Designing a minibinder against epoxide hydrolase EphG

A phenylalanine on a short helix, flanked by loops that carry proline, leucine and glutamate, is the landmark of this site on EphG, an epoxide hydrolase from Actinomycetes. The binder is a helical protein of 70 residues. Every structure and binding change here comes from a computer model that predicts and rates interfaces, and none is measured.

Target sequence: MTEDSTLAVRDAVLGLWQALSRRDWDTVKTFLSDDCLYVDMPVPALAARGPDNILKRLKIGLEPLAGYENHDGLLVSDGPNVMYEHSETWTFRTGEQGVLRFVTVHKVIDGKVTLWKDYWDMASLTSFAPPNHFEGLENVDTSWIFDATGVI

Starting binder: SVYEKRMNVFKLMLTLLLKKFLSDIEKSPSSKNKEAIIKQAERVYQALAKELNVTEKELDEMVKKILSEL

Co-folded model of the target and the binder:
């Protein structure tokens, strides 16, 4: 992997997360390959495949928030593979705020993310999310769900 | 409360999974395939409950609650 190719891989990951931090959905979509697999590693049965489905999944968590901001940590790459440490500050419409900590594994091919694995402690969300934040979400479309159990 | 917050996150995720697996069961062509989906669904529900420190009793109660709301 050349220095320019390493920078391109890094730029794709950082560009994706900068767009996501703004909740700029159109720009987020441009970073994702057509067959991109997104997985919350604690619950691989709730994965999503493809940019449209990934956006549906991400919006469930992020669109209702009053504020959302991603903070960069360490980024290590080897060829197309990236391990990206980061955290997210979530601000709820009722004023609660908390920080979620992640390591995300990506693969980048031809400038597009093809793999997105989030490693995080899902119980940390329960420590600060308000009781009614997710009310009404039982009516959301579930056609986006891909069960990645056994393939990831 | 911490308990209330935990159960709300659990309810969201379990609702999504229940709707997915019920749809998969409805679309399945045979009773053997339906049985396989049910077994997989139970493993997934139990894994989610463990991830969020939810007991089997709480899982069973929440499944009943969600199904009554669908």
């Amino acid at each position: 992997m050349t220095e320019d190719s390493t920078l391109a891989v890094r730029d794709a990951v950082l560009g994706l997360w900068q767009a996501l931090s703004r909740r700029d959905w159109d720009t987020v979509k441009t970073f994702l390959s057509d067959d991109c697999l997104y997985v919350d590693m604690p619950v691989p049965a709730l994965a999503a495949r493809g940019p449209d489905n990934i956006l549906k999944r991400l919006k469930i968590g992020l669109e209702p928030l009053a504020g959302y901001e991603n903070h960069d940590g360490l980024l290590v790459s080897d060829g197309p593979n990236v391990m990206y440490e980061h955290s997210e500050t979530w601000t709820f419409r009722t004023g609660e705020q908390g920080v979620l900590r992640f390591v995300t594994v990506h693969k980048v091919i031809d400038g597009k993310v093809t793999l997105w694995k989030d490693y995080w402690d899902m119980a940390s969300l329960t420590s600060f999310a308000p009781p009614n934040h997710f009310e009404g979400l039982e009516n959301v479309d579930t056609s986006w769900i891909f069960d990645a159990t056994g393939v990831i | 409360s911490v308990y209330e917050k935990r159960m709300n996150v659990f309810k969201l995720m379990l609702t999504l999974l229940l709707k997915k697996f019920l749809s998969d069961i409805e679309k399945s062509p045979s009773s053997k395939n339906k049985e396989a989906i049910i077994k997989q669904a139970e493993r997934v529900y139990q894994a989610l409950a463990k991830e969020l420190n939810v007991t089997e009793k709480e899982l069973d109660e929440m499944v009943k609650k969600i199904l009554s709301e669908l």

Binder helix 1 runs past the target's landmark, F134, and along the loop that follows it. Helix 2 lies against target P42, V43, A45 and M122. Each variant is made from the best design so far and compared with it, and its substitutions are carried forward only where stated.

1. Problem: What does L17→E, in binder helix 1, do to predicted binding? Solution: It causes a large predicted loss. L17 rests against target A45 and L46, whereas the glutamate variant cannot be placed reliably on the target. A likely reason is that these nonpolar residues offer a carboxylate nothing to replace the water it must shed.

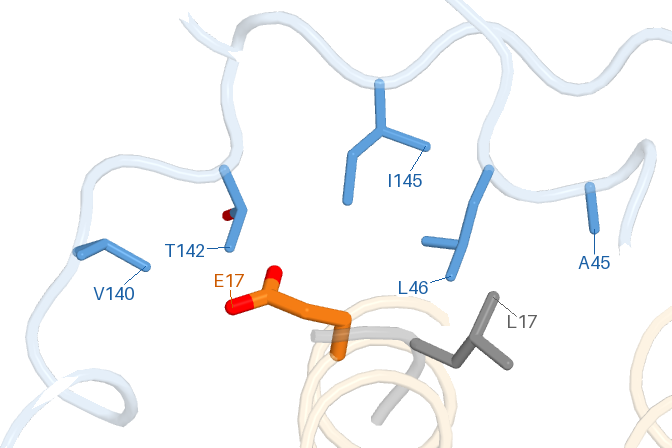
L17→E is laid onto the earlier design's pose, with the old side chain gray, the new one orange and target A45, L46, V140, T142 and I145 blue. In every panel, a dashed line is a polar contact in that particular model; the description keeps to bonds found in a majority of the models.

2. Problem: How does L17→F fare at the same position? Solution: Predicted binding is greatly reduced. Leucine's contacts with target A45 and L46 give way to an uncertain binding arrangement. Phenylalanine is also nonpolar, so hydrophobicity alone seems insufficient, and the shape of the side chain probably matters.

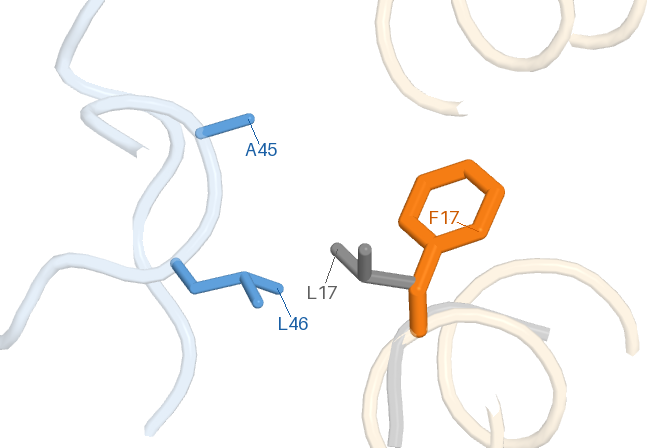
L17→F is shown beside target A45 and L46.

3. Problem: What follows from K19→D/E51→I, one substitution in each helix? Solution: The pair is expected to reduce affinity sharply. Binder K19 hydrogen-bonds to the backbone of target E138 and V140 and touches T142. Binder E51 meets target P42 and M122, close to the like charge of D121. The variant has no dependable placement. Isoleucine would remove that repulsion, while aspartate cannot donate hydrogen bonds as lysine does, but the two effects cannot be separated here.

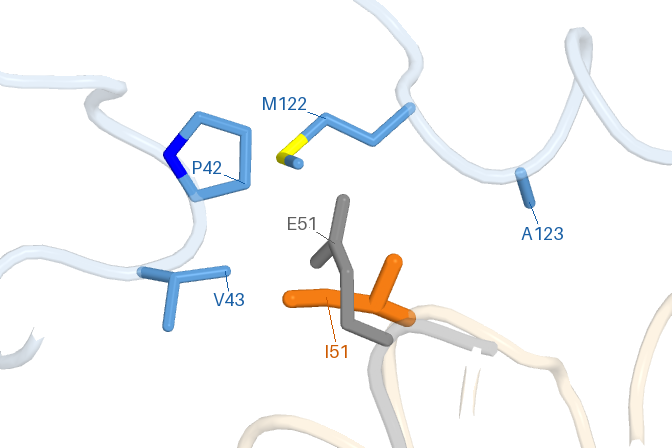
E51→I appears with target P42, V43, M122 and A123.

4. Problem: How does R6→K/R43→K compare with the starting design? Solution: Predicted binding is improved. In helix 1, R6 lies against target T126, which K6 only grazes. Binder position 43, in helix 2, has no consistent target contact with either side chain. The contacts do not explain the gain, and neither substitution can take the credit alone. Both are carried forward.

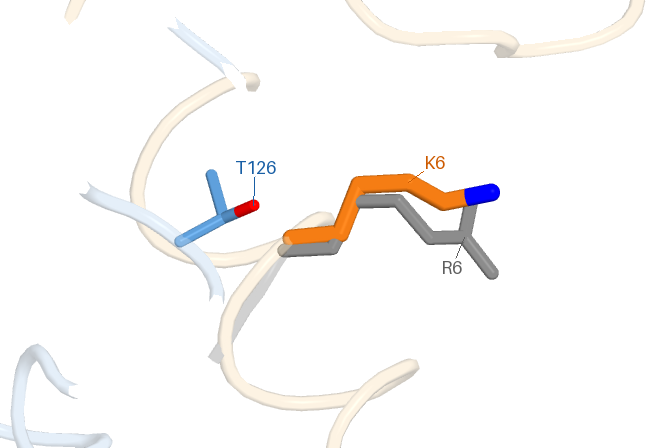
R6→K is drawn next to target T126.

5. Problem: What is the effect of K20→W in helix 1? Solution: The variant is far inferior by the score. K20 leans on target I145, but with tryptophan the model finds no convincing way to seat the binder. A slender, flexible side chain may fit beside this loop where a rigid double ring cannot.

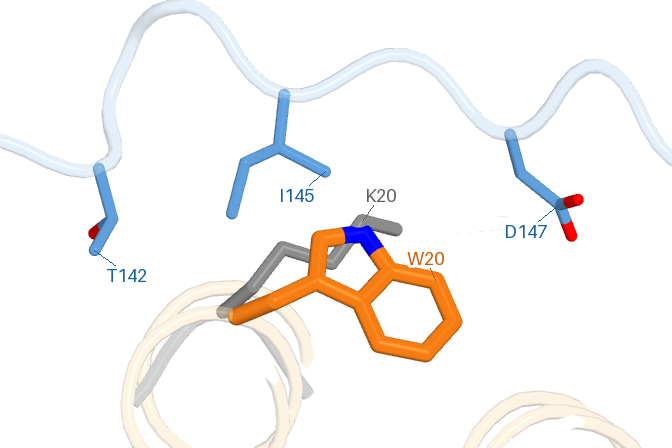
K20→W is shown with target T142, I145 and D147.

6. Problem: One residue earlier, what does K19→Y do? Solution: A large predicted loss results. Binder K19 hydrogen-bonds to the backbone of target E138 and touches T142, while the variant's placement is too uncertain to assign contacts. Lysine's reach and terminal amine probably suit this loop, which would also fit the result of variant 3.

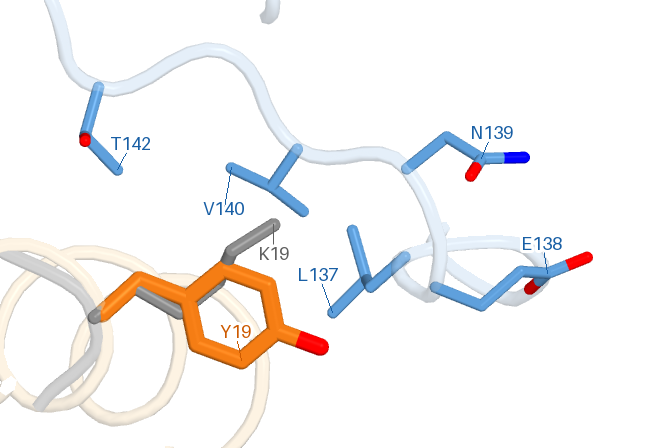
K19→Y appears beside target L137, E138, N139, V140 and T142.

7. Problem: How does the design respond to L17→Y in helix 1? Solution: Predicted binding is reduced. Tyrosine keeps leucine's contacts with target A45 and L46, while binder L52 moves from target M122 to A123. The ring may be accommodated only through an adjustment elsewhere in the interface. The contacts do not show why it costs less than phenylalanine did.

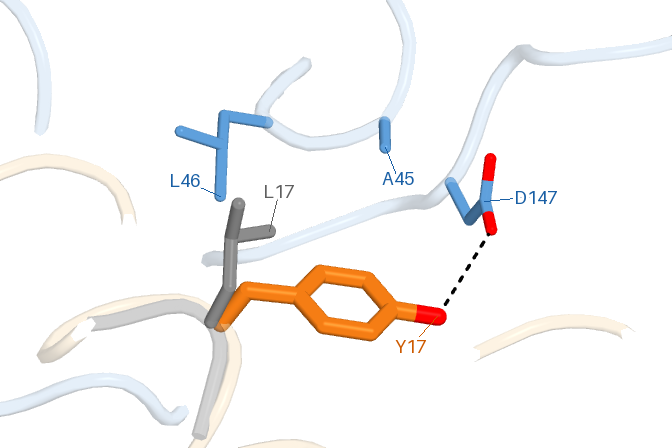
L17→Y is drawn with target A45, L46 and D147.

8. Problem: What happens with E51→D in helix 2? Solution: It is expected to reduce affinity. E51 sits against target P42, whereas the shorter aspartate only brushes P42 and P44, and the binder shifts. Binder K5 trades target A129 for S127, and binder V9 picks up target M122. Binder N8 gains target T126 but loses both its contact and its hydrogen bond with P131. Since the charge is the same, glutamate's extra length probably helps hold the binder in position.

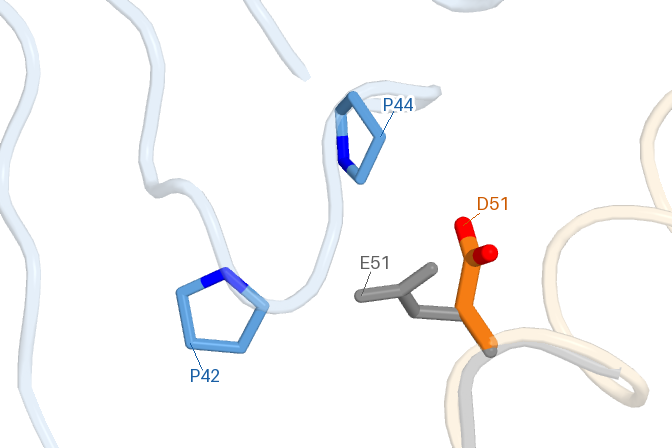
E51→D is shown near target P42 and P44, with the old binder laid onto the new pose.

9. Problem: Where does L48→S, also in helix 2, leave the design? Solution: Predicted binding is strongly reduced. L48 covers target V43, and the serine variant settles into no trustworthy arrangement. A small polar side chain presumably leaves that valine without its hydrophobic partner.

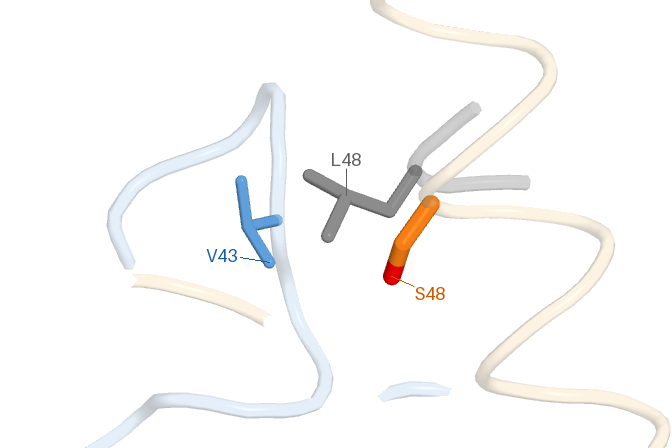
L48→S appears next to target V43.

10. Problem: What does K5→M do near the start of helix 1? Solution: Predicted binding is essentially unchanged. Lysine touches target T126 and A129, and methionine keeps both while adding F128, P130 and P131. A wider spread of contacts need not bring a predicted gain, perhaps because a flexible chain pays for being held still. Lysine stays.

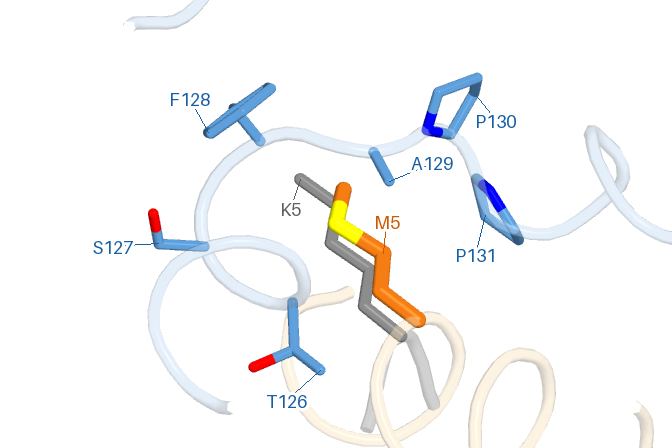
K5→M is drawn along the target stretch from T126 to P131.

11. Problem: How does T15→N, in the middle of helix 1, fare? Solution: It is inferior by the score. T15 has no persistent target contact in the best design so far, whereas asparagine reaches target E138, and binder E4 gains target P131. These added contacts do not explain the loss. One possibility is that asparagine is a poor fit within this helix.

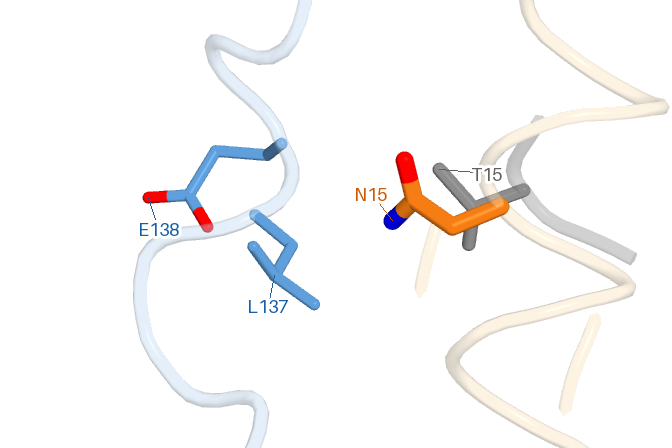
T15→N is shown with target L137 and E138.

12. Problem: What is the result of N8→A in helix 1? Solution: It is expected to enhance affinity. N8 touches target P131 and hydrogen-bonds to its backbone, while alanine keeps only the nonpolar contact. Alanine's small size, strong helix preference and low cost of burial may together outweigh the lost bond. The substitution joins R6→K/R43→K in the best design so far.

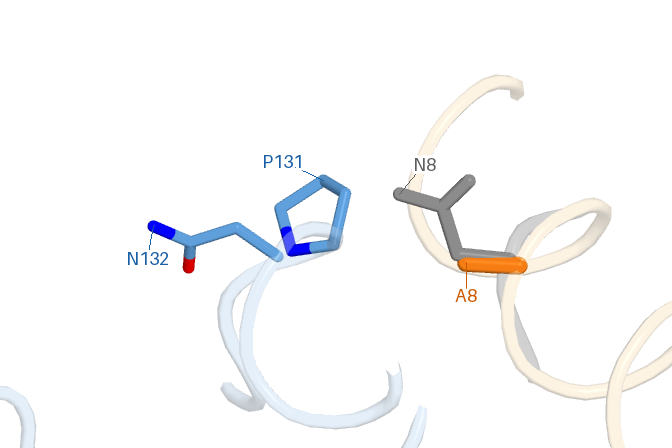
N8→A appears beside target P131 and N132.

13. Problem: What does L17→V do to this design? Solution: The predicted loss is large. Leucine spans target A45 and L46, but valine reaches only L46, and binder M13 loses its own contact with that residue. Valine is probably too short. Together with the glutamate and aromatic variants, this suggests a patch closely matched to leucine's length, shape and nonpolar character.

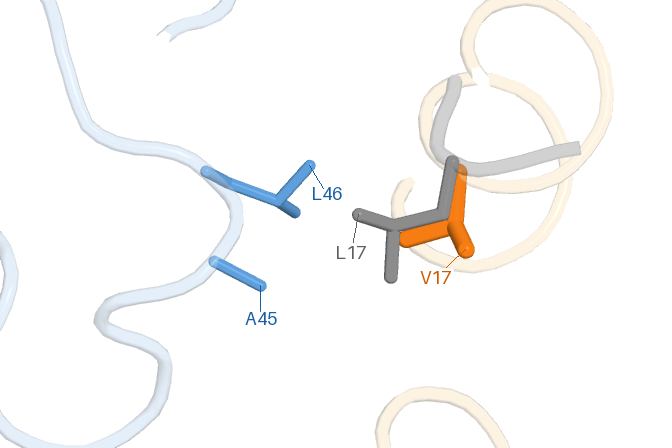
L17→V is drawn with target A45 and L46.

14. Problem: How does A8→L in helix 1 compare with the best design so far? Solution: By the score it is far inferior. Both side chains touch target P131, but in the variant binder K5 no longer does. Leucine's bulk may hold this end of the helix away from the target, consistent with alanine also outperforming the larger asparagine.

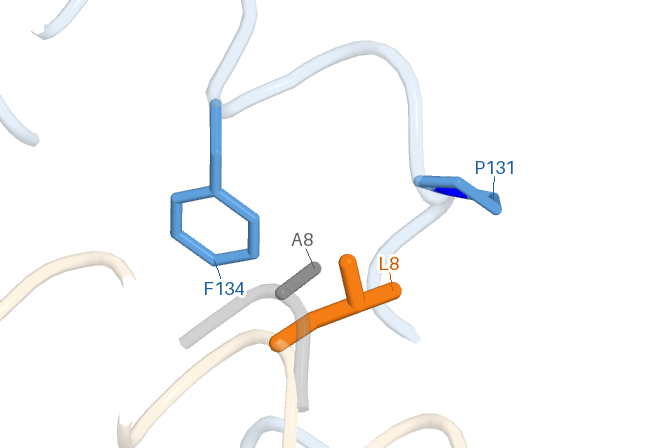
A8→L is shown near target P131 and F134.

15. Problem: What comes of M13→F/K20→T, both in helix 1? Solution: Predicted binding is greatly reduced. F13 retains methionine's contacts with target L46 and M122, and T20 retains lysine's with target I145, yet binder L48 loses target V43. The rigid ring might displace neighboring side chains, or threonine might serve poorly at position 20. This variant cannot tell which is responsible.

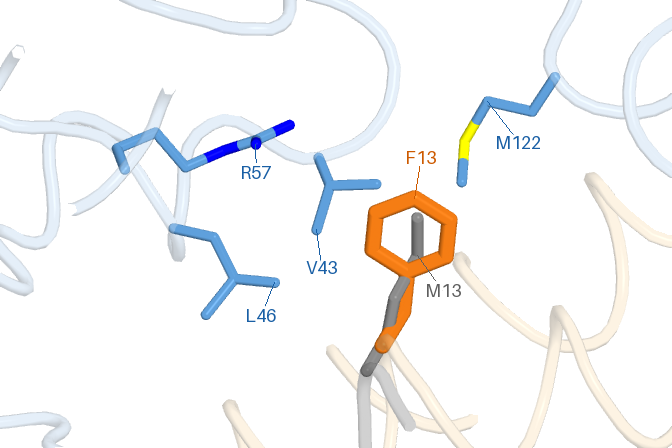
M13→F appears among target V43, L46, R57 and M122.

16. Problem: What effect does F21→L have, late in helix 1? Solution: It brings a predicted loss. F21 makes only glancing contact with target D147, and leucine has no lasting contact at all. So small a change at the interface explains little, though the ring may help support the binder's own fold.

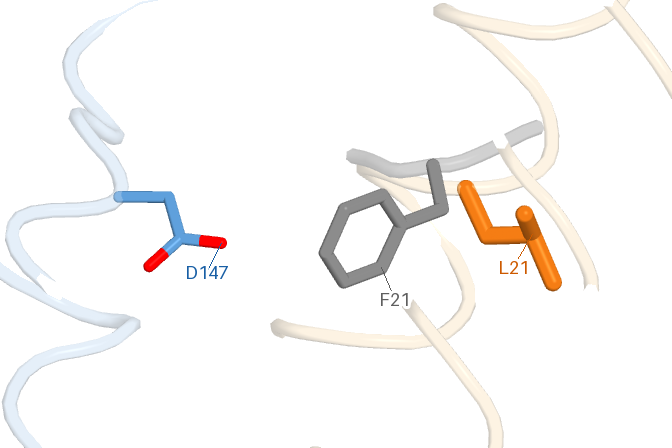
F21→L is drawn near target D147.

17. Problem: How does L12→E in helix 1 turn out? Solution: Predicted binding is reduced. L12 nestles against target F134 and L137, while glutamate keeps only F134. A charged group probably suits this hydrophobic pair poorly, and nearby acidic target residues such as E138 may add repulsion.

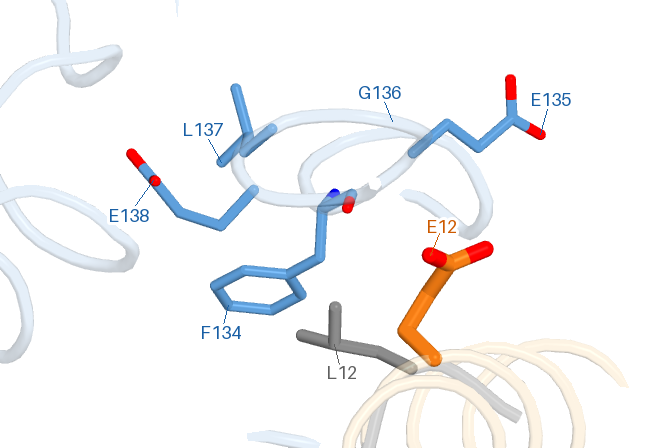
L12→E is shown along the target stretch from F134 to E138.

18. Problem: What does K5→T do near the start of helix 1? Solution: It gives a large predicted gain and is kept. In the design it is made from, K5 touches target T126 and P131. Threonine retains both, adds A129 and hydrogen-bonds to that residue's backbone. Binder A8 and L16 gain target F134 and E138 respectively, while binder V9 loses target T126. Methionine's extra contacts made no clear difference, so the benefit plausibly comes from a short side chain placing a hydroxyl against the target backbone.

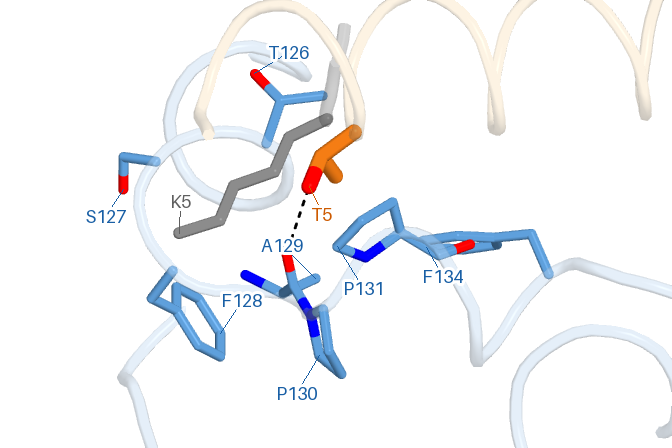
K5→T appears with target T126, S127, F128, A129, P130, P131 and F134.

The best design overall is variant 18, which carries K5→T/R6→K/N8→A/R43→K. Its predicted binding is greatly improved over the start, and its interface is modelled with confidence.

Final binder: SVYETKMAVFKLMLTLLLKKFLSDIEKSPSSKNKEAIIKQAEKVYQALAKELNVTEKELDEMVKKILSEL

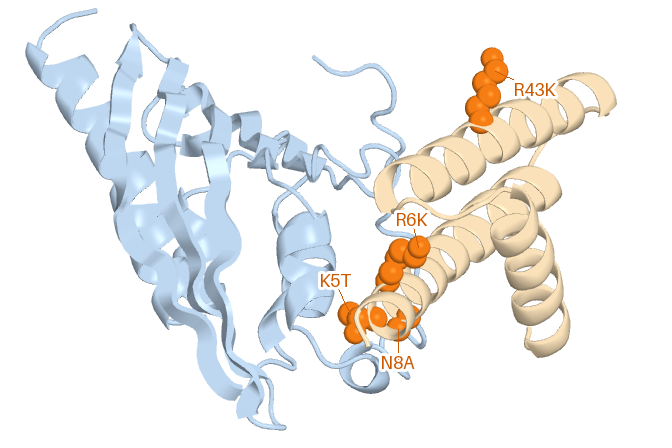
The final complex is shown with the target pale blue, the binder pale orange and the side chains that differ from the start as orange spheres.

Against this target, the predictions favor small side chains where binder helix 1 passes target A129, P131 and F134. Threonine at position 5 supplies a hydrogen bond to the target backbone, and alanine at position 8 does better than asparagine or leucine. The hydrophobic center favors leucine at three binder positions: 12 against target F134 and L137, 17 against A45 and L46, and 48 against V43. Binder M13 bridges target V43, L46 and M122, although it is never changed alone.

Around that center, the predictions favor long, flexible, charged side chains: binder K19 for the backbone of target E138, binder K20 beside target I145, and binder E51 reaching target P42. They also favor keeping binder T15, F21 and the K6/K43 pair, for reasons the contacts leave unclear. The changes they disfavor are charged or small polar groups at the central leucines, a ring or a shorter branch at position 17, aromatic residues at 19 or 20, a shorter acid at 51, and bulk at position 8.